# Tuning a minibinder against a nitric oxide synthase

The binder covered a loop-rich surface of an alphaproteobacterial nitric oxide synthase. On the target, T14 to G17 led into a helix carrying L18, D20, L21 and E24, with the D97 to Y100 loop and the stretch from S132 to E138 nearby.

Target sequence: MSSGNRRAGIFVATMTGLADLCAEEIESALAAAGVACERQLMDGLDSSAFADFDLLVIVSSTYGHGEIPDNGQALFTALEAGADLSGKDYVVFALGDRTYSDTFCAAGERWDQVMSACGASRVVDVECHDASSGTLAEDVAGEWAAGWAPAIA

Starting binder, 93 residues: MKEYFEEESPSGFIRKARKIIREAIEKGDIELLREFLEYLRENFGASAEEIGDFVSAVLIERGLPEYIEFFRERLAEKEDYTEVIRELFEKIR

In silico complex, binder last:
């Protein structure tokens, strides 16, 4: 089956850059599946940035005790205030650390909740990479995306 | 060192930082690793957790993930990385 002409927007919230590295691998997996995509940092965005995309890929690290990185705060706040994402699909990839079990994947869960509350449809469950797991976050991100990208291509 | 990272994308920064750490670990160069990790803390405000993430990635690449927990826990306890790095290098010999 081919969906053809689907466009994915990859939106990155990051502290030191690891989420952007993960987003590069996701971008590569989508391109390999024939999905046109664009990757960008969340700096200064609001929900209008989502308008041109059919699939919204959120890639976020977790800051401090479960907070969203500074560069993603404006977009997150705009979504909390309300946006209509009906008809959009989304996925979330998040970085966490099980050493902080109370806040493990907290940023990812917050993104998932706000996207769903705005009417977007979840393609797959939130993927959280554990910094303590002994696996590279970017490899997991690429393999994760390769797993679902054919279904939306 | 600042010039090396100028105008890097966030992902490019990660790649360059890991390259330096990889070289230090491969050479057993305690002083290079210490200087660079302190540089990350002082010039980019990297937390102990973030510094641990950079080093953990290199340990994974070398097939040494069992030293990640040790390093991350010890790094969180110290402001002076010299002893932690020395112990790490002793363990991975």
């Amino acid at each position: 089956m081919s969906s053809g002409n689907r466009r994915a927007g990859i939106f990155v919230a990051t502290m030191t850059g690891l989420a952007d590295l993960c987003a590069e691998e996701i971008e590569s997996a989508l391109a390999a599946a024939g999905v046109a995509c664009e990757r960008q940092l969340m700096d200064g965005l609001d929900s209008s940035a989502f308008a041109d995309f059919d699939l919204l890929v959120i890639v976020s690290s977790t800051y401090g005790h479960g907070e969203i990185p500074d560069n993603g705060q404006a977009l997150f706040t705009a979504l909390e205030a309300g946006a209509d994402l009906s008809g959009k699909d989304y996925v979330v990839f998040a970085l966490g650390d099980r050493t902080y079990s109370d806040t493990f994947c907290a940023a990812g869960e917050r993104w998932d909740q706000v996207m769903s509350a705005c009417g977007a449809s979840r393609v797959v469950d939130v993927e959280c990479h554990d910094a303590s797991s002994g696996t590279l976050a970017e490899d997991v991100a690429g393999e994760w995306a390769a797993g679902w990208a054919p279904a939306i291509a | 060192m600042k010039e090396y990272f100028e105008e890097e994308s966030p992902s490019g920064f990660i790649r360059k930082a890991r390259k330096i750490i990889r070289e230090a670990i491969e050479k057993g160069d305690i002083e290079l690793l210490r200087e660079f990790l302190e540089y990350l803390r002082e010039n980019f405000g990297a937390s102990a957790e973030e510094i641990g993430d950079f080093v953990s990635a290199v340990l994974i690449e070398r097939g040494l993930p069992e030293y990640i927990e040790f390093f991350r826990e010890r790094l969180a306890e110290k402001e002076d990385y010299t002893e932690v790095i020395r112990e790490l290098f002793e363990k991975i010999r």

All structures and outcomes here were computed, and no affinity was measured. Each step altered the incumbent, meaning the best design so far.

## Helix 1 and the helix 4 edge

Step 1 combined P10A and R72P. Binder P10 had rested against target T14, D20 and L41, while R72 formed a salt bridge with target D97. With both introduced, predicted binding declined. A10 reached only D20, P72 made no steady contact, and binder S11 lost a hydrogen bond to D20. Either substitution could have been responsible.

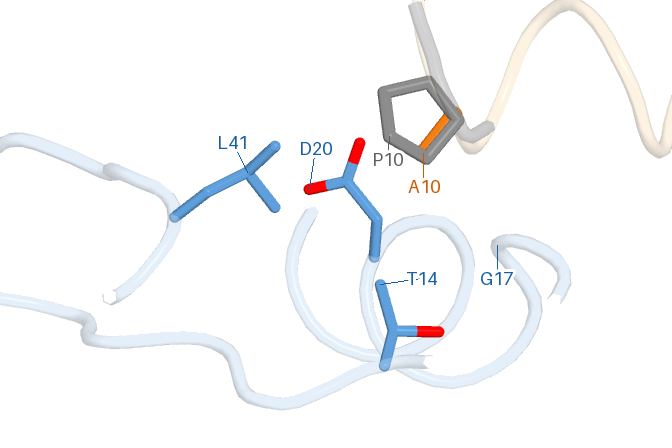
P10A near target T14, D20 and L41, with the old side chain gray, the new one orange and target residues blue. Throughout, dashed lines are the polar contacts of just the one model drawn; the discussion ignores those that don't recur across predictions.

Step 2 paired R18L with P65F. Binder R18 had bridged to target E138, and P65 grazed target G134. Predicted affinity stood far below the incumbent's. The variant could not be placed reliably, so losing the charge pair was only one possible cause.

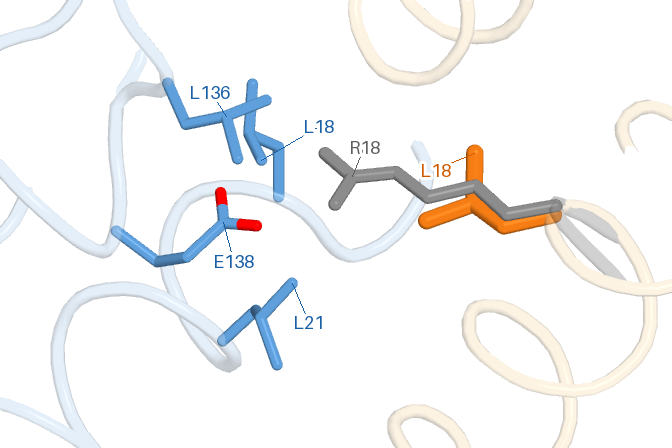
R18L overlaid on the earlier pose, beside target L21, L136 and E138.

Step 3 made I14A and F54L. Binder I14 had lain across target T16, G17, L18 and L21, and F54 brushed T16. The variant was modelled to associate about as readily as the incumbent, which stayed. A14 kept G17 and L21, while L54 met target L18, perhaps offsetting the smaller side chain.

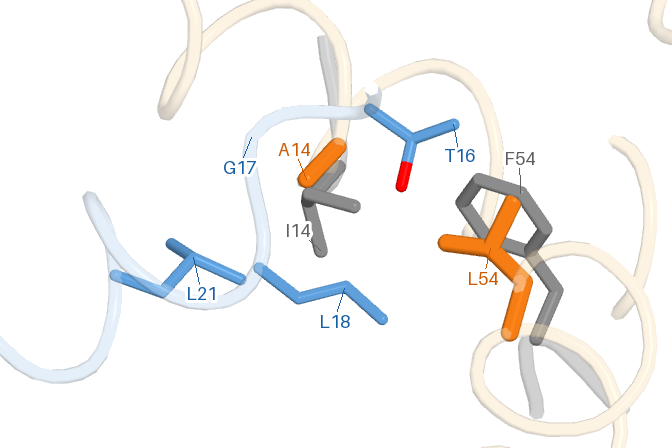
I14A and F54L near target T16, G17, L18 and L21.

Step 4 tried P10A alone, removing the ring that touched target T14, D20 and L41. With it included, the binder was expected to underperform the incumbent. Again only the D20 contact survived, and binder S11 lost a hydrogen bond. Proline probably both filled this spot and positioned its neighbour.

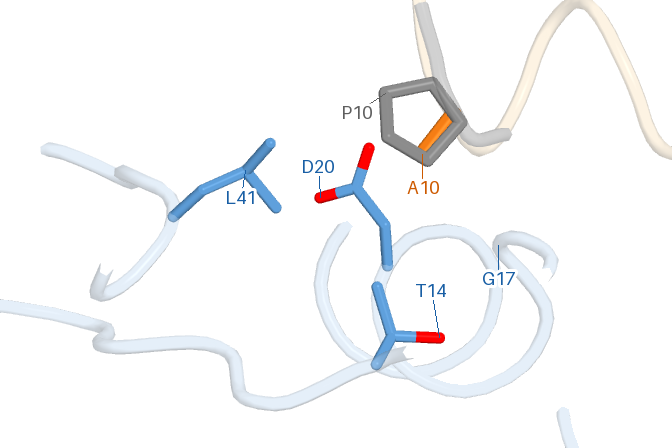
P10A beside target T14, G17, D20 and L41.

Step 5 isolated I14A, trimming the side chain on target T16 to L18 and L21. Predicted affinity was similar, and the incumbent was retained. A14 touched G17 and L21, and the binder's own F54 now reached target L18. Neighbouring packing apparently could cover for alanine without F54L.

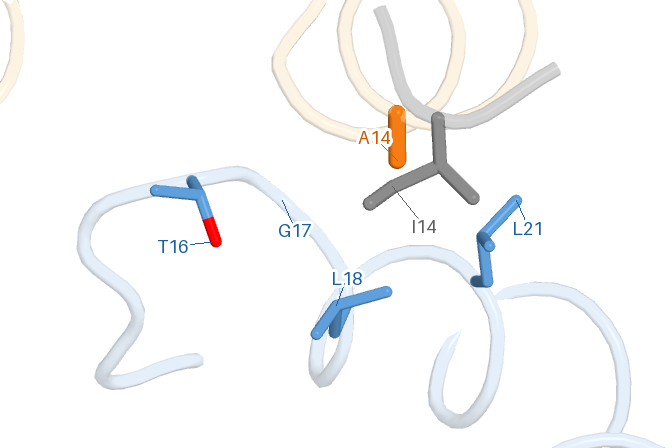
I14A against target T16, G17, L18 and L21.

Step 6 was R18K, at the binder's salt bridge to target E138. Next to the incumbent, the variant was predicted to bind far worse. Lysine still formed the bridge, so the contacts did not explain the drop. Arginine's longer reach and broader hydrogen-bonding group may have mattered.

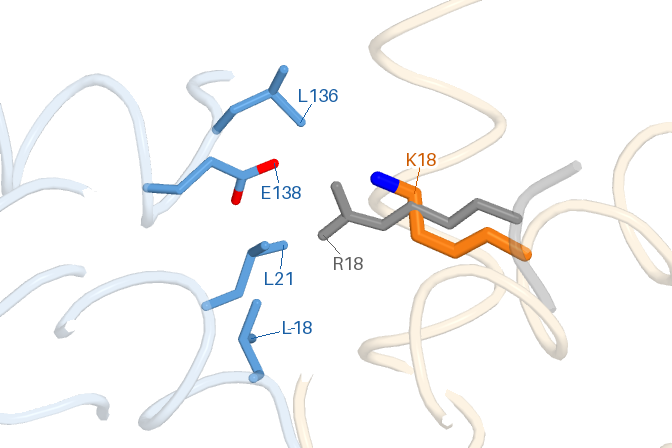
R18K near target L21, L136 and E138.

Step 7 introduced I68F, where the binder's isoleucine had only skimmed target G134. Computed binding declined. F68 gained contact with target S132, but an aromatic ring may have been a poor fit beside that small polar residue.

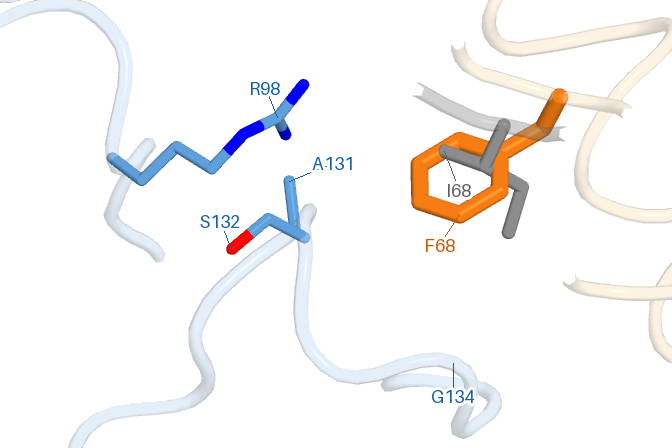
I68F near target A131, S132 and G134.

Step 8 was R15V, replacing the binder's salt-bridge partner for target E24. Predicted affinity fell far below the incumbent's. No dependable pose emerged. Valine cannot pair with glutamate and is a weaker helix former, either of which could have contributed.

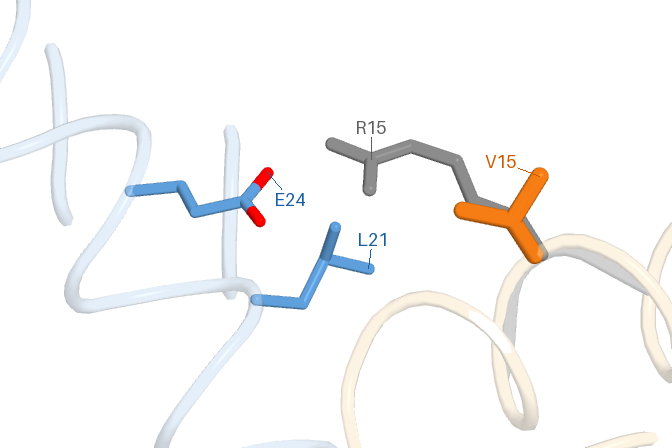
R15V overlaid on the earlier pose, near target L21 and E24.

## The target's loops and central patch

Step 9 combined I60V and A76K. Binder I60 had sat on target G134, T135 and L136, while A76 had no stable partner. The variant was modelled to associate more readily and became the incumbent, carrying both substitutions forward.

V60 kept the same contacts. K76 lay against target T99 and Y100 and hydrogen-bonded to T99, including its backbone. Binder E50 also reached target M15, and I68 and R72 reached target S132. Lysine's long, amine-tipped chain looked the likelier contributor, though neither substitution was tested alone.

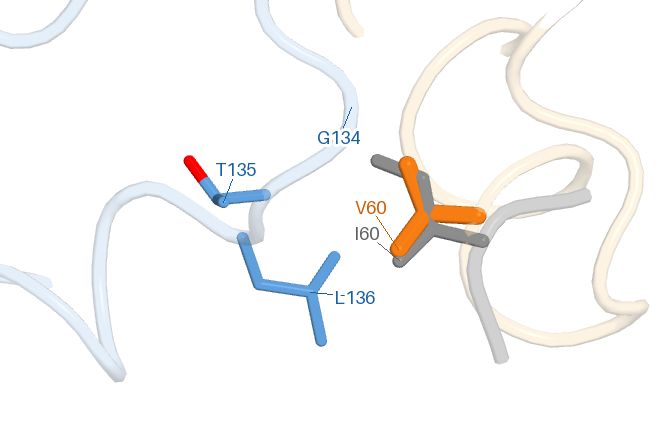
I60V against target G134, T135 and L136.

Step 10 made I14D and K76L. Binder I14 had covered target G17, L18 and L21, and K76 held target T99 and Y100. With this pair, the binder was expected to trail the incumbent badly. D14 retained only G17, and L76 only Y100. A carboxylate beside leucines and the lost T99 hydrogen bonds were both plausible costs.

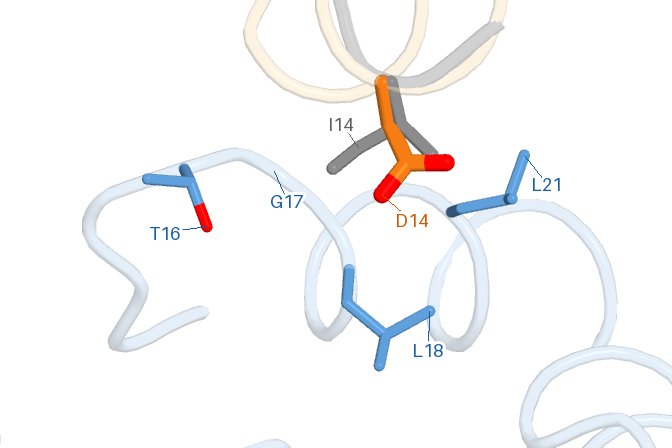
I14D near target G17, L18 and L21.

Step 11 reversed a charge with E50R, where binder E50 had lain on target M15 and T16. Predicted affinity was lower. R50 left both and merely grazed target D97, while binder F13 lost target T16 and D53 lost target L18. Arginine seemed to unsettle the local packing without earning a salt bridge.

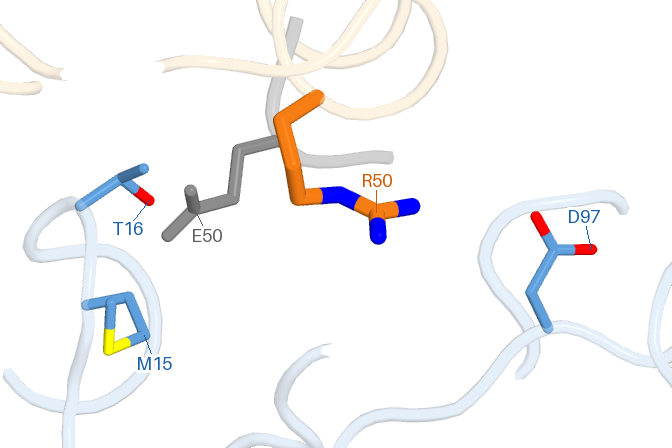
E50R near target M15, T16 and D97.

Step 12 paired E50M, on that same M15 and T16 patch, with I68A, which shortened the binder's contact with target S132. The variant was predicted to bind worse than the incumbent. M50 kept its partners and added target Y63, but A68 lost steady contact. The F13 and D53 packing disappeared again, K76 lost a hydrogen bond, and binder D53 sat near the like-charged target D97. The blame could not be assigned to either substitution.

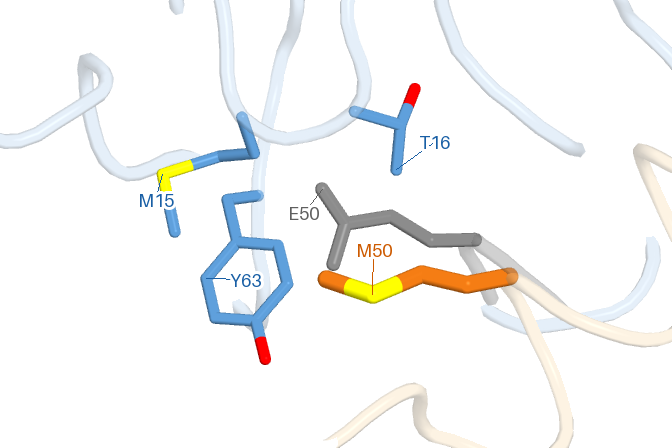
E50M near target M15, T16 and Y63.

## Helices 3 and 4 along the L136 and D97 loops

Step 13 was E61A, at a binder glutamate that only brushed target L136. Predicted binding declined sharply. A61 had no steady contact, and binder K76 lost a hydrogen bond to target T99. These small changes hardly explained so large a drop.

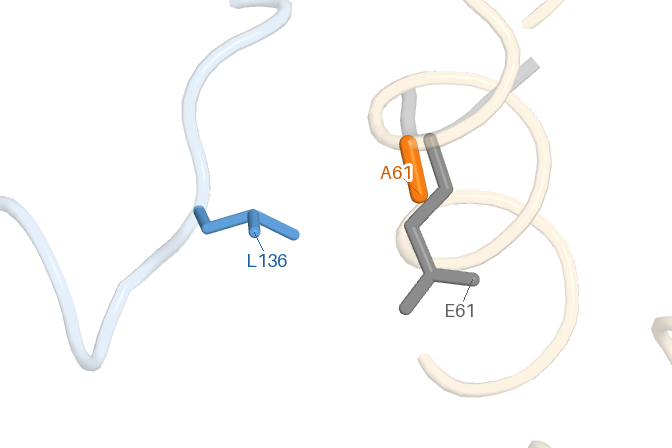
E61A beside target L136.

Step 14 combined V60S and R72Y. Binder V60 had covered target G134 to L136, and R72 touched target S132 while bridging to D97. Computed affinity stood far below the incumbent's. S60 kept only G134, Y72 scarcely reached D97, and binder K76 lost its packing and backbone hydrogen bond at target T99. Lost nonpolar contact and lost charge pairing may both have counted.

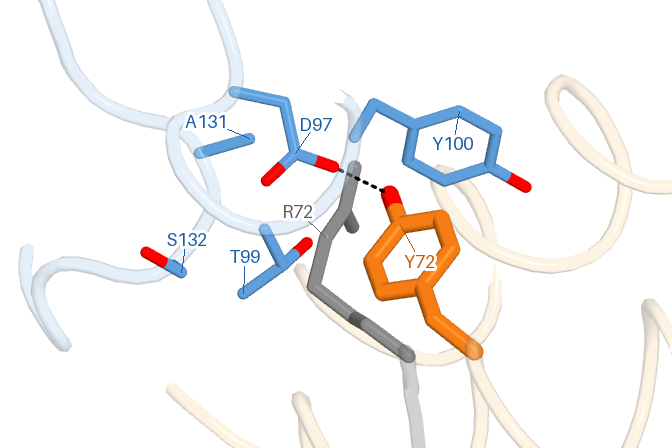
R72Y near target D97, T99 and S132.

Step 15 made R72M alone, at the binder residue contacting target D97 and S132. The variant was modelled to associate far less readily. M72 still touched D97 but could not bridge to it, binder D53 sat near that same negative charge, and packing at E50, D53 and K76 thinned. The positive charge probably mattered, consistent with the proline and tyrosine variants.

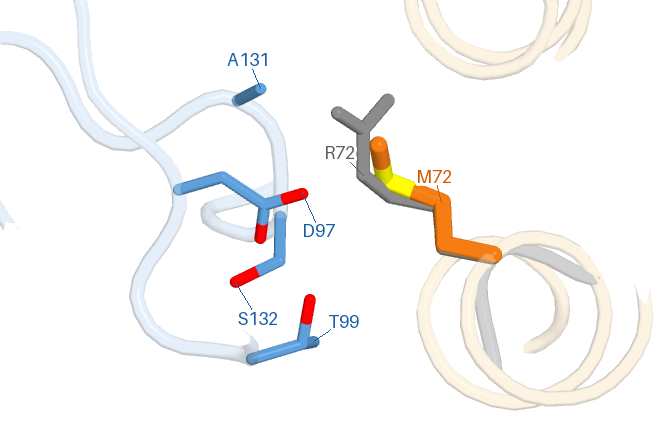
R72M near target D97, T99 and S132.

Step 16 was E49Q. Binder E49 had rested on target Y100, close to the like-charged D97. With glutamine there, the binder was expected to outbind the incumbent, and the variant replaced it. Q49 kept Y100 and hydrogen-bonded to the backbone of target T62, although binder E50 lost target M15. The amide likely relieved repulsion while supplying a hydrogen-bond donor.

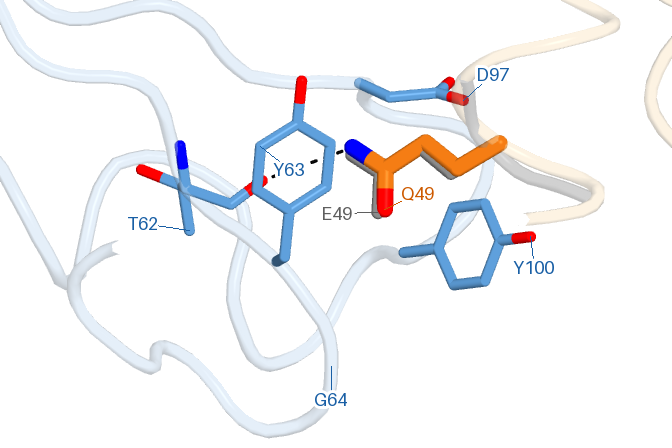
E49Q near target T62, D97 and Y100.

## The interface as a whole

The best design carried E49Q, I60V and A76K. Its interface was confidently modelled, and its predicted binding was far better than the starting design's.

Final binder: MKEYFEEESPSGFIRKARKIIREAIEKGDIELLREFLEYLRENFGASAQEIGDFVSAVLVERGLPEYIEFFRERLKEKEDYTEVIRELFEKIR

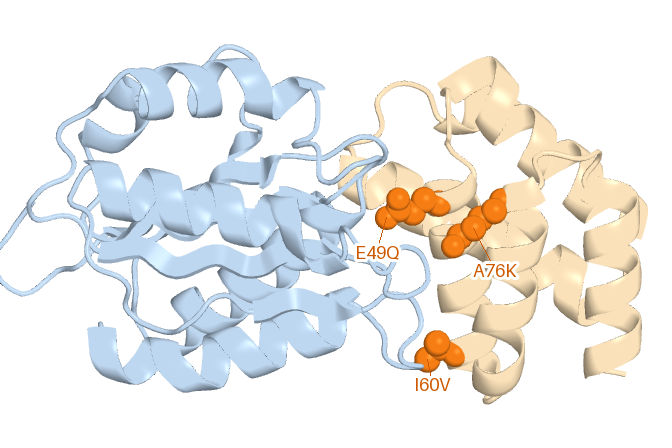
The final complex, with the target pale blue, the binder pale orange and side chains changed from the start as orange spheres.

The predictions favored arginines at binder positions 15, 18 and 72, facing target E24, E138 and D97, and even lysine fell well short at 18. They favored proline at 10, beside the hydrogen-bonding S11, and neutral glutamine over glutamate at 49. The best design also had valine at 60 on the target's G134 to L136 loop, and lysine at 76 reaching target T99. Binder position 14 accepted isoleucine or alanine, while E50, E61 and I68 were best left alone among the options tried.

The predictions argued against uncharged replacements for those arginines, arginine at 50 and phenylalanine at 68. Polar residues at 14 or 60 and leucine at 76 also looked unfavorable, though each was tested only alongside another substitution.